Engineer: The target is a DUF4307 domain-containing protein from Actinomycetota: MSQDKSQFDFNDRYGIKPARTWVRYAAVTAVLGAAWLLWAGLHHAQPALRSELISFITQDPRNPEIRYSIYREDGSQKVICTLAARDFDMNVVGQIEDTIEAGAKDVQRVISIPTRADAVNVGIERCRLIP

The starting nanobody, numbered sequentially like the target, is: QVQLVESGGGLVQAGGSLRLSCAASGRTDSINFRGWFRQAPGKEREFVAAIGVRSGGTYYADSVKGRFTISRDNAKNTVYLQMNSLKPEDTAVYYCAANDKGIEYGDEASGYDYWGQGTQVTVSS

Predicted starting complex, target first:
Amino acid sequence: MSQDKSQFDFNDRYGIKPARTWVRYAAVTAVLGAAWLLWAGLHHAQPALRSELISFITQDPRNPEIRYSIYREDGSQKVICTLAARDFDMNVVGQIEDTIEAGAKDVQRVISIPTRADAVNVGIERCRLIP
Amino acid sequence: QVQLVESGGGLVQAGGSLRLSCAASGRTDSINFRGWFRQAPGKEREFVAAIGVRSGGTYYADSVKGRFTISRDNAKNTVYLQMNSLKPEDTAVYYCAANDKGIEYGDEASGYDYWGQGTQVTVSS
Repeated sequence: MSQDKSQFDFNDRYGIKPARTWVRYAAVTAVLGAAWLLWAGLHHAQPALRSELISFITQDPRNPEIRYSIYREDGSQKVICTLAARDFDMNVVGQIEDTIEAGAKDVQRVISIPTRADAVNVGIERCRLIP
Repeated sequence: QVQLVESGGGLVQAGGSLRLSCAASGRTDSINFRGWFRQAPGKEREFVAAIGVRSGGTYYADSVKGRFTISRDNAKNTVYLQMNSLKPEDTAVYYCAANDKGIEYGDEASGYDYWGQGTQVTVSS
């Protein structure tokens, strides 16, 4: 009897909260964190617009060619891709914006990029949807 | 300013071969891409093949890859399409085309500035 009361009083004196209260806060935080990670993963797993470099040719270094593709979830949206050709020092020596009209969801393009100096590399800088 | 003339079309049996030619004349020094398109009756014009005339890069529609070969002779300003293992579904009017910027796979006319008159290819079963 008195030892149970003393044990009970020690817990109150130290201000120790039941472990279940802290476990509940930890569980809620873990669920919210997991939900946020799932939400972030789903946003990255199926983006509305994807782009991929397939190949490039710099055999004529003043007119390099790039072959690239895009995938868009909504074919009614236009896509603009910024394409850049770079020299050996990684300076941009040519840049164009390629507009892909509304249409197919999967589109492959081959583009020639005129440059002001010899290019050794061509790539996709970015692509965006246009409402 | 640029004229394109196709030749080499005709009638051929399934499994046969044809070679199409596209000669260019005029001011061709700005042309970066030459290509072939085709249009069957009642269908939209579709991309067949293209070549970067300065780069030598070749590009094909999936329906013809492995059967058709595009090539060039820059000295004659001529582009060729060697069509092997022909099928009845290859029956169409074949057009050559040229542009200075680029091509799009699966788009029948995007970005091409100059077109030939067309040559008929008929593949009998």

Where does it sit?

Analyst: All structures and binding effects here are computed, not measured. The nanobody lies along the target strand running from Val107 to Ser112, pairing with its backbone through CDR3. CDR1 and CDR2 reach the target's Glu65 and Arg67 on another strand, with the loop holding Gln59, Asp60 and Asn63 close by.

Engineer: Is the variant with F33L in CDR1 and K101I in CDR3 a predicted improvement or a regression?

Analyst: A predicted regression. The binder's Phe33 packs against the target's Glu65, Val110, Ile111 and Ser112, while its Lys101 pairs backbones with Ser112. The variant has no reliable docked position. Leucine may cover that patch less well than a flat ring, but either substitution could be responsible.

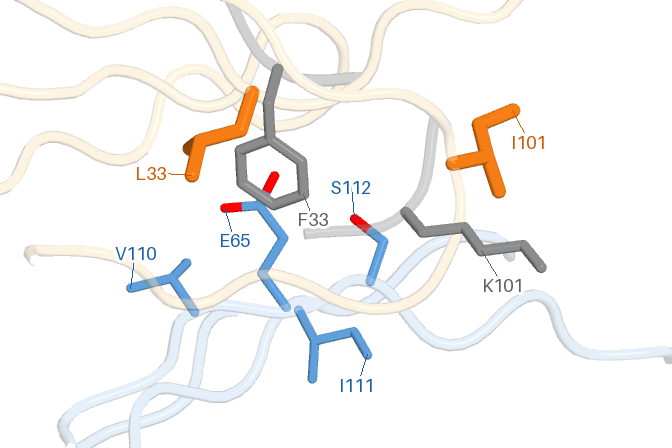
F33L and K101I near target Glu65, Val110, Ile111 and Ser112, with old side chains gray, new ones orange and target residues blue. Each close-up shows one of several predicted models, with close polar atoms joined by dashes; the text follows the consensus of the predictions, so the two can differ.

Engineer: Is G57S in CDR2 with S110E in CDR3 likely to gain or lose affinity?

Analyst: It is predicted to lose affinity. The binder's Gly57 only grazes the target's Ile57, and its Ser110 has no steady partner, yet the variant's placement becomes uncertain. Those sparse contacts don't explain the loss, though replacing glycine can restrict a loop's shape.

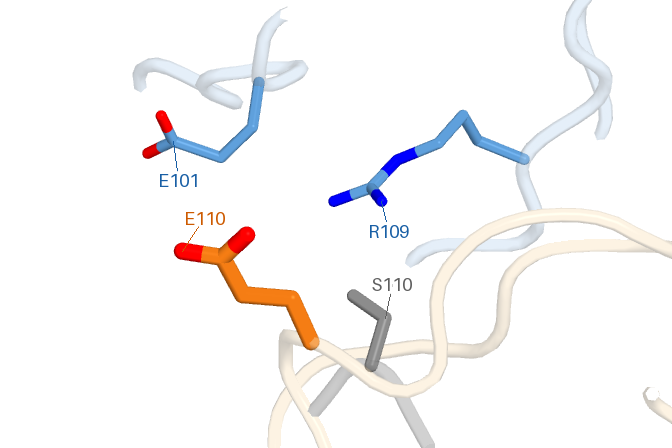
S110E with target Glu101 and Arg109.

Engineer: Does Y59L in CDR2 with S110D in CDR3 do anything to predicted binding?

Analyst: Yes, it weakens it. The binder's Tyr59 hydrogen-bonds to the target's Glu65 and packs against Arg67 and Val110, bridging both strands. Leucine has neither hydroxyl nor ring, and no dependable complex emerges. That is a plausible cause, although the added aspartate may contribute.

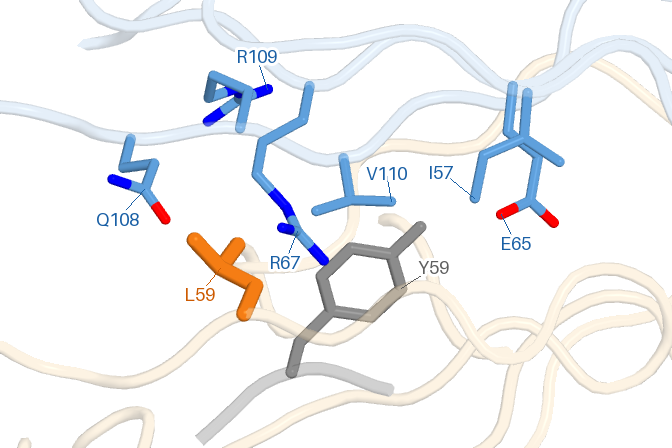
Y59L with target Glu65, Arg67 and Val110.

Engineer: Should F33G with S55E, in CDR1 and CDR2, be avoided?

Analyst: Yes, predicted binding drops, and the nanobody finds no settled position. Glycine removes the binder's Phe33 ring altogether. Its Ser55 hydrogen-bonds to the target's Glu65, so a glutamate there would put one acid beside another. Either could hurt.

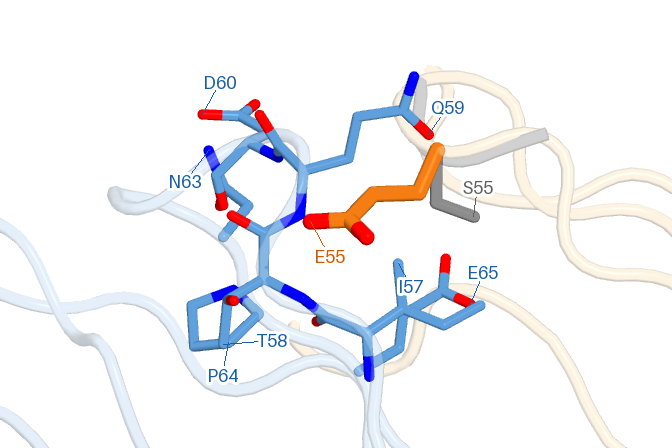
S55E, overlaid on the earlier pose, with target Asp60, Asn63 and Glu65.

Engineer: Would F33K with G102Y, in CDR1 and CDR3, make the binder better?

Analyst: Probably not; it is predicted to be worse, with no trustworthy docking. Lysine might suit the target's Glu65, but is a poor match for the greasy Val110 and Ile111. The binder's Gly102 just brushes those two residues, so tyrosine may not fit there. The effects can't be separated.

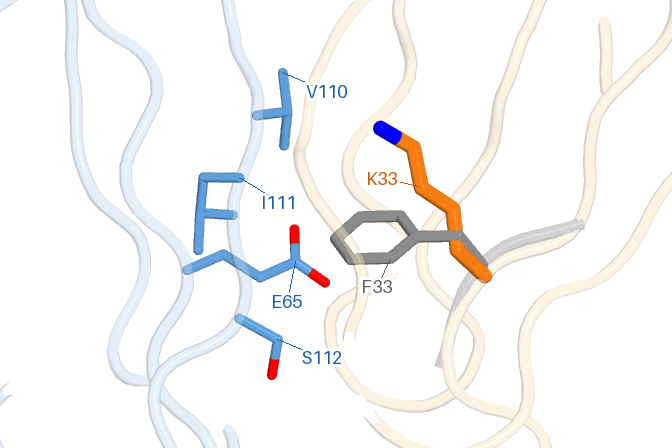
F33K, overlaid on the earlier pose, with target Glu65, Val110, Ile111 and Ser112.

Engineer: How does G52K with Y59L, both in CDR2, compare with the current lead?

Analyst: It is a predicted regression, without a well-defined complex. The binder's Gly52 lightly touches the target's Glu65, where a positive charge looks attractive, but a long lysine may lack room. The variant also gives up Tyr59's hydroxyl and ring, so the lysine can't be judged alone.

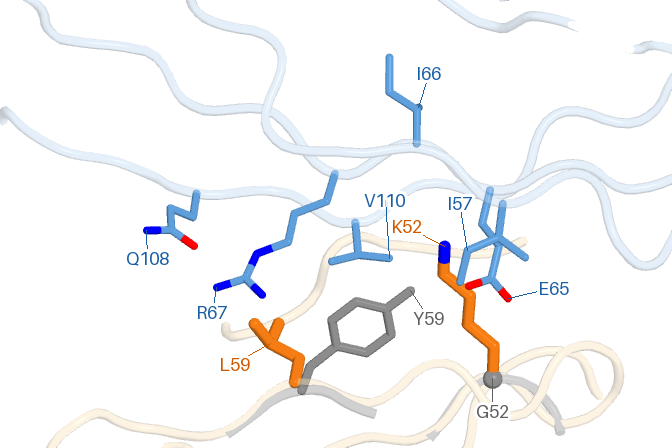
G52K and Y59L, overlaid on the earlier pose, with target Glu65, Arg67 and Val110.

Engineer: Assess the likely affinity of F33I with S55Y.

Analyst: It is expected to fall, and the docking is again uncertain. Isoleucine keeps binder position 33 hydrophobic but changes its shape. Tyrosine replaces the small Ser55, which bonds to the target's Glu65, and could crowd the neighbouring target loop. The starting design remains the current lead.

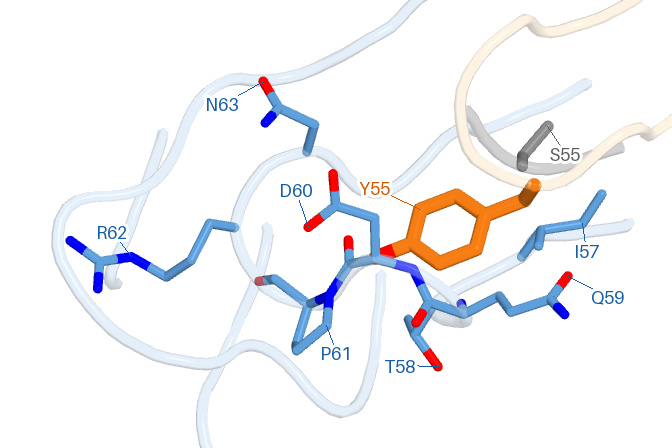
S55Y, overlaid on the earlier pose, with target Ile57, Gln59, Asp60 and Asn63.

Engineer: Does S55N in CDR2 with I103F in CDR3 change predicted binding at all?

Analyst: Yes, it strengthens it greatly. The binder's Asn55 keeps serine's hydrogen bond to the target's Glu65, adds bonds to the backbone of Gln59, Asp60 and Asn63, and packs against Ile57 and Asp60. The binder's Arg54 now touches Asp60 too. Phe103 retains isoleucine's backbone pairing and packing with the target's Val110.

An amide can both donate and accept hydrogen bonds, which suits an exposed loop backbone, but the ring may also help. Both substitutions enter the current lead.

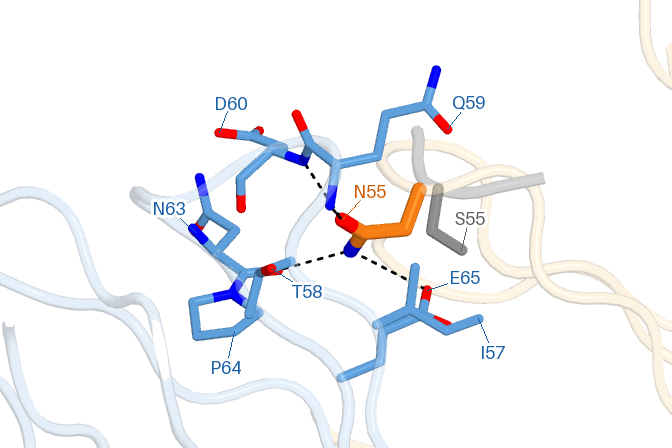
S55N with target Ile57, Gln59, Asp60, Asn63 and Glu65.

Engineer: Should Y59N, in CDR2, be avoided?

Analyst: Yes, predicted binding drops sharply, and no convincing complex remains. This substitution comes alone, so it shows that the binder's Tyr59 matters. Asparagine is polar, but probably too short to reach the target's Glu65 while covering Val110. Together with the leucine variants, this suggests a need for both ring and hydroxyl.

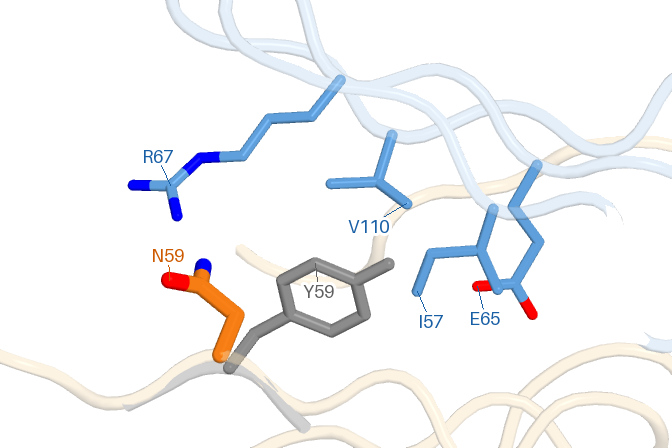
Y59N, overlaid on the earlier pose, with target Glu65, Arg67 and Val110.

Engineer: Would E104Y, in CDR3, make the binder better?

Analyst: Probably not; it looks far worse in the prediction. The binder's Glu104 packs against the target's Val107 and Arg109 and forms a salt bridge with that arginine. With tyrosine, the nanobody has no reliable placement. Lost charge, added bulk or both may explain it.

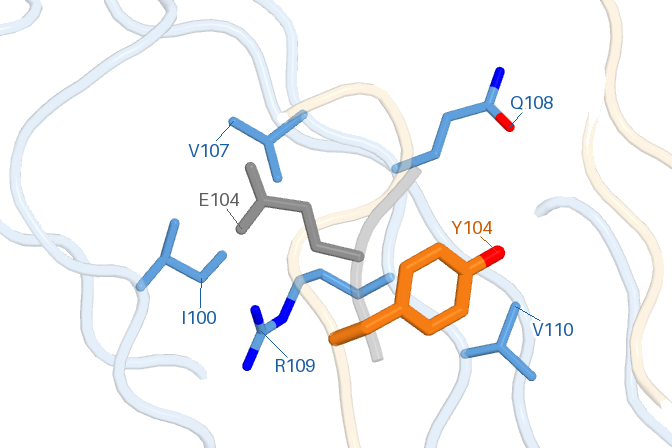
E104Y with target Val107 and Arg109.

Engineer: Is N32Q in CDR1 with A109G in CDR3 an improvement or a regression?

Analyst: A predicted improvement. The binder's Asn32 only packs against the target's Ser112, whereas the longer Gln32 also hydrogen-bonds to its backbone. Binder position 109 has no steady target contact with either residue.

The interface shifts as well. The binder's Lys101 trades its backbone pairing with Ser112 for a backbone hydrogen bond to the target's Arg109, Phe33 leaves Ser112, and Glu104 stops packing against Arg109. Glutamine's reach or glycine's flexibility could underlie the gain, and the current lead takes both.

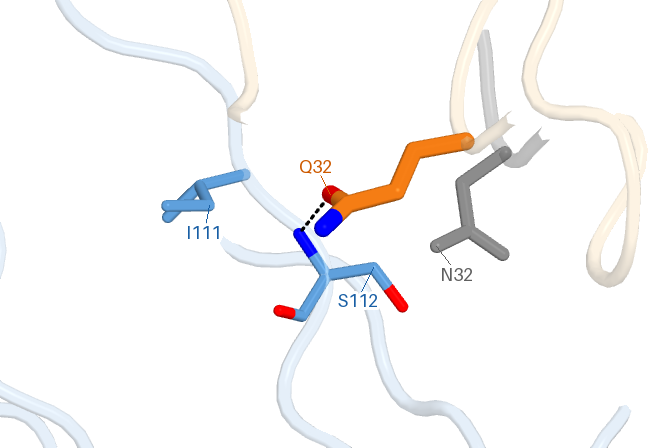
N32Q with target Ile111 and Ser112.

Engineer: Is F33H, in CDR1, likely to gain or lose affinity?

Analyst: It is predicted to lose affinity. The binder's His33 still packs against the target's Glu65 and Val110, and even adds a hydrogen bond to Glu65, but it loses phenylalanine's contact with Ile111. Broad hydrophobic coverage seems worth more here than an extra polar bond.

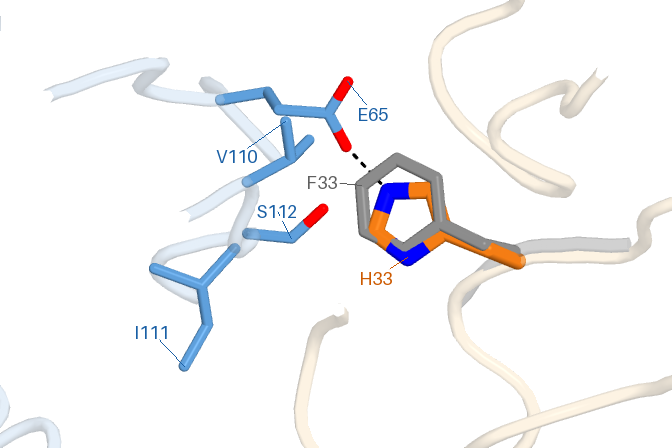
F33H with target Glu65, Val110 and Ile111.

Engineer: Does Q32Y in CDR1 with F103R in CDR3 affect predicted binding?

Analyst: Yes, it weakens it severely, leaving no dependable docked position. Tyrosine removes the binder amide that bonds to the backbone of the target's Ser112. Arginine could in principle keep position 103's backbone pairing, but brings a charge to where phenylalanine packs on the target's Val110. Neither can be blamed alone.

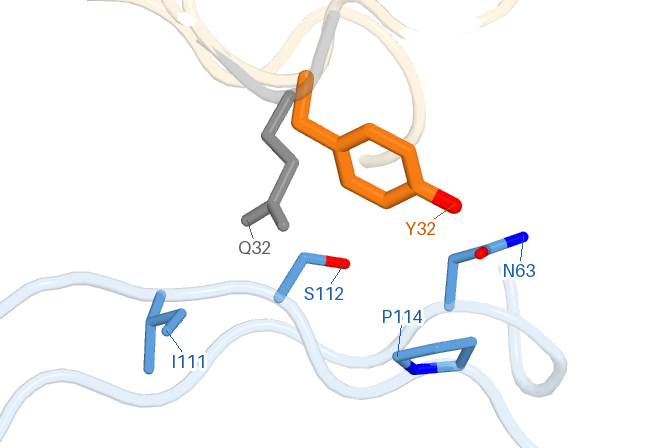
Q32Y, overlaid on the earlier pose, with target Ile111 and Ser112.

Engineer: Should N55G, in CDR2, be avoided?

Analyst: No, it boosts predicted binding and joins the current lead. The binder gives up Asn55's packing and its hydrogen bonds to the backbone of the target's Gln59, Asp60 and Asn63. In exchange, the backbones of its Gly55, Gly56 and Gly57 all hydrogen-bond to the target's Glu65. Glycine probably lets the loop curl so that its NH groups cradle the carboxylate, which appears to outweigh the asparagine's network.

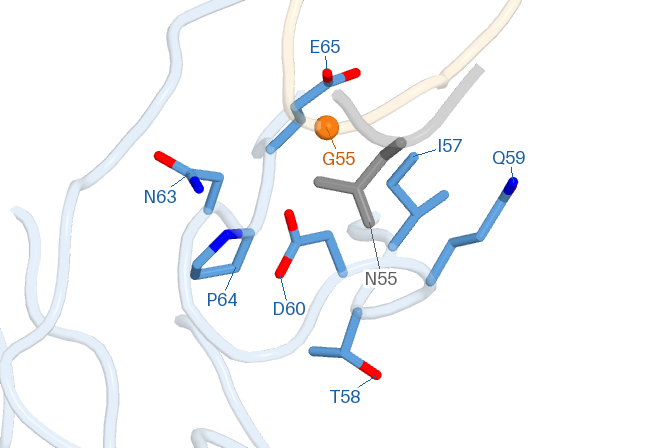
N55G with target Gln59, Asp60, Asn63 and Glu65.

Engineer: Would E104Q with D107T, both in CDR3, make the binder better?

Analyst: Probably not; the prediction is much worse, with no settled complex. In the current lead, the binder's Glu104 just packs against the target's Val107, and its Asp107 has no steady partner, so the contacts don't explain a loss this large. Both substitutions remove a negative charge, which might support the loop's shape or attract the target's Arg109 from a distance.

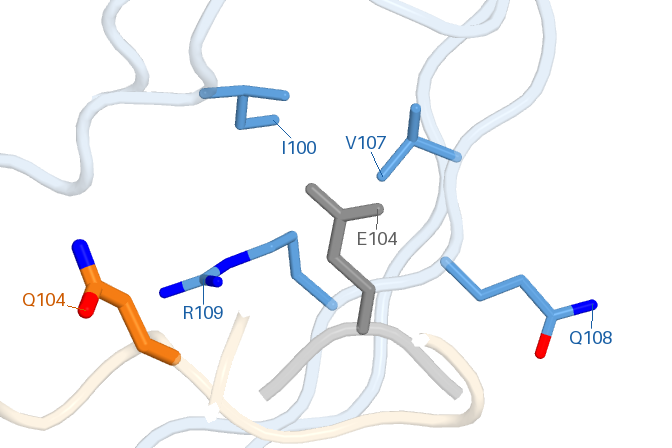
E104Q, overlaid on the earlier pose, with target Val107 and Arg109.

Engineer: Is G55S with G57S, both in CDR2, an improvement or a regression?

Analyst: A large predicted regression. The binder's Ser55 does hydrogen-bond to the target's Glu65, and its Tyr105 gains a bond to Arg67. But the backbone bonds from binder positions 55, 56 and 57 to Glu65 all disappear, and Ser57 only skims the target's Ile57 and Glu65. The serines probably disfavor the curled loop, though their separate shares are unknown.

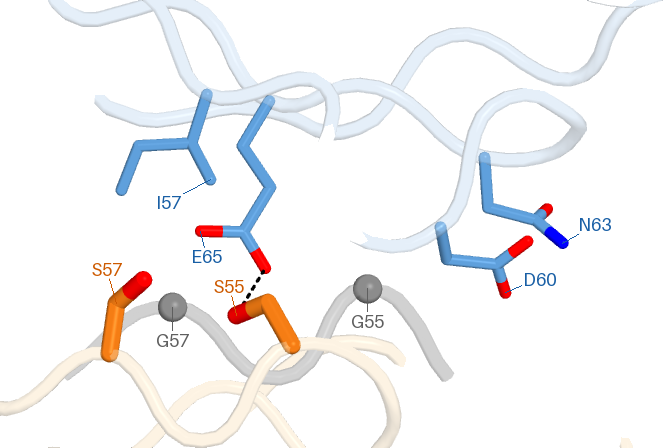
G55S and G57S with target Ile57 and Glu65.

Engineer: Which design comes out best overall?

Analyst: The one carrying N32Q, S55G, I103F and A109G relative to the start. It is predicted to bind far better, with a confidently modelled interface: QVQLVESGGGLVQAGGSLRLSCAASGRTDSIQFRGWFRQAPGKEREFVAAIGVRGGGTYYADSVKGRFTISRDNAKNTVYLQMNSLKPEDTAVYYCAANDKGFEYGDEGSGYDYWGQGTQVTVSS

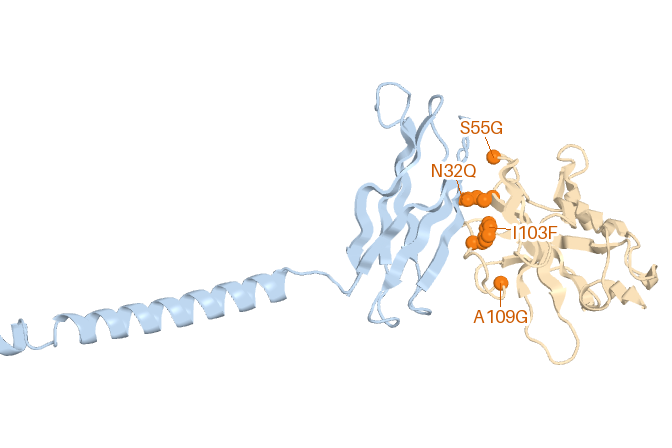
The final complex, with the target pale blue, the binder pale orange and side chains that differ from the start as orange spheres.

Engineer: What does this target want from a binder?

Analyst: The predictions favor two anchors. One is the target's Glu65, held by the backbone of binder glycines 55 to 57 and by Tyr59, whose ring also covers the target's Val110. The other is the strand around Val110, where the binder's Phe103 and Tyr105 pair backbones with Val110 and Gln108, and Tyr105 packs against Arg67.

They also favor phenylalanine at binder position 33, spanning the target's Glu65, Val110 and Ile111, and keeping glutamate at 104. Binder Gln32, which reaches the target's Ser112 backbone, belongs to the best design too, though it, Phe103 and Gly109 each arrive with a partner substitution.

They argue against adding side chains to the CDR2 glycine run, shortening Tyr59, trading Phe33's hydrophobic coverage for a hydrogen bond, or stripping the acidic residues from CDR3.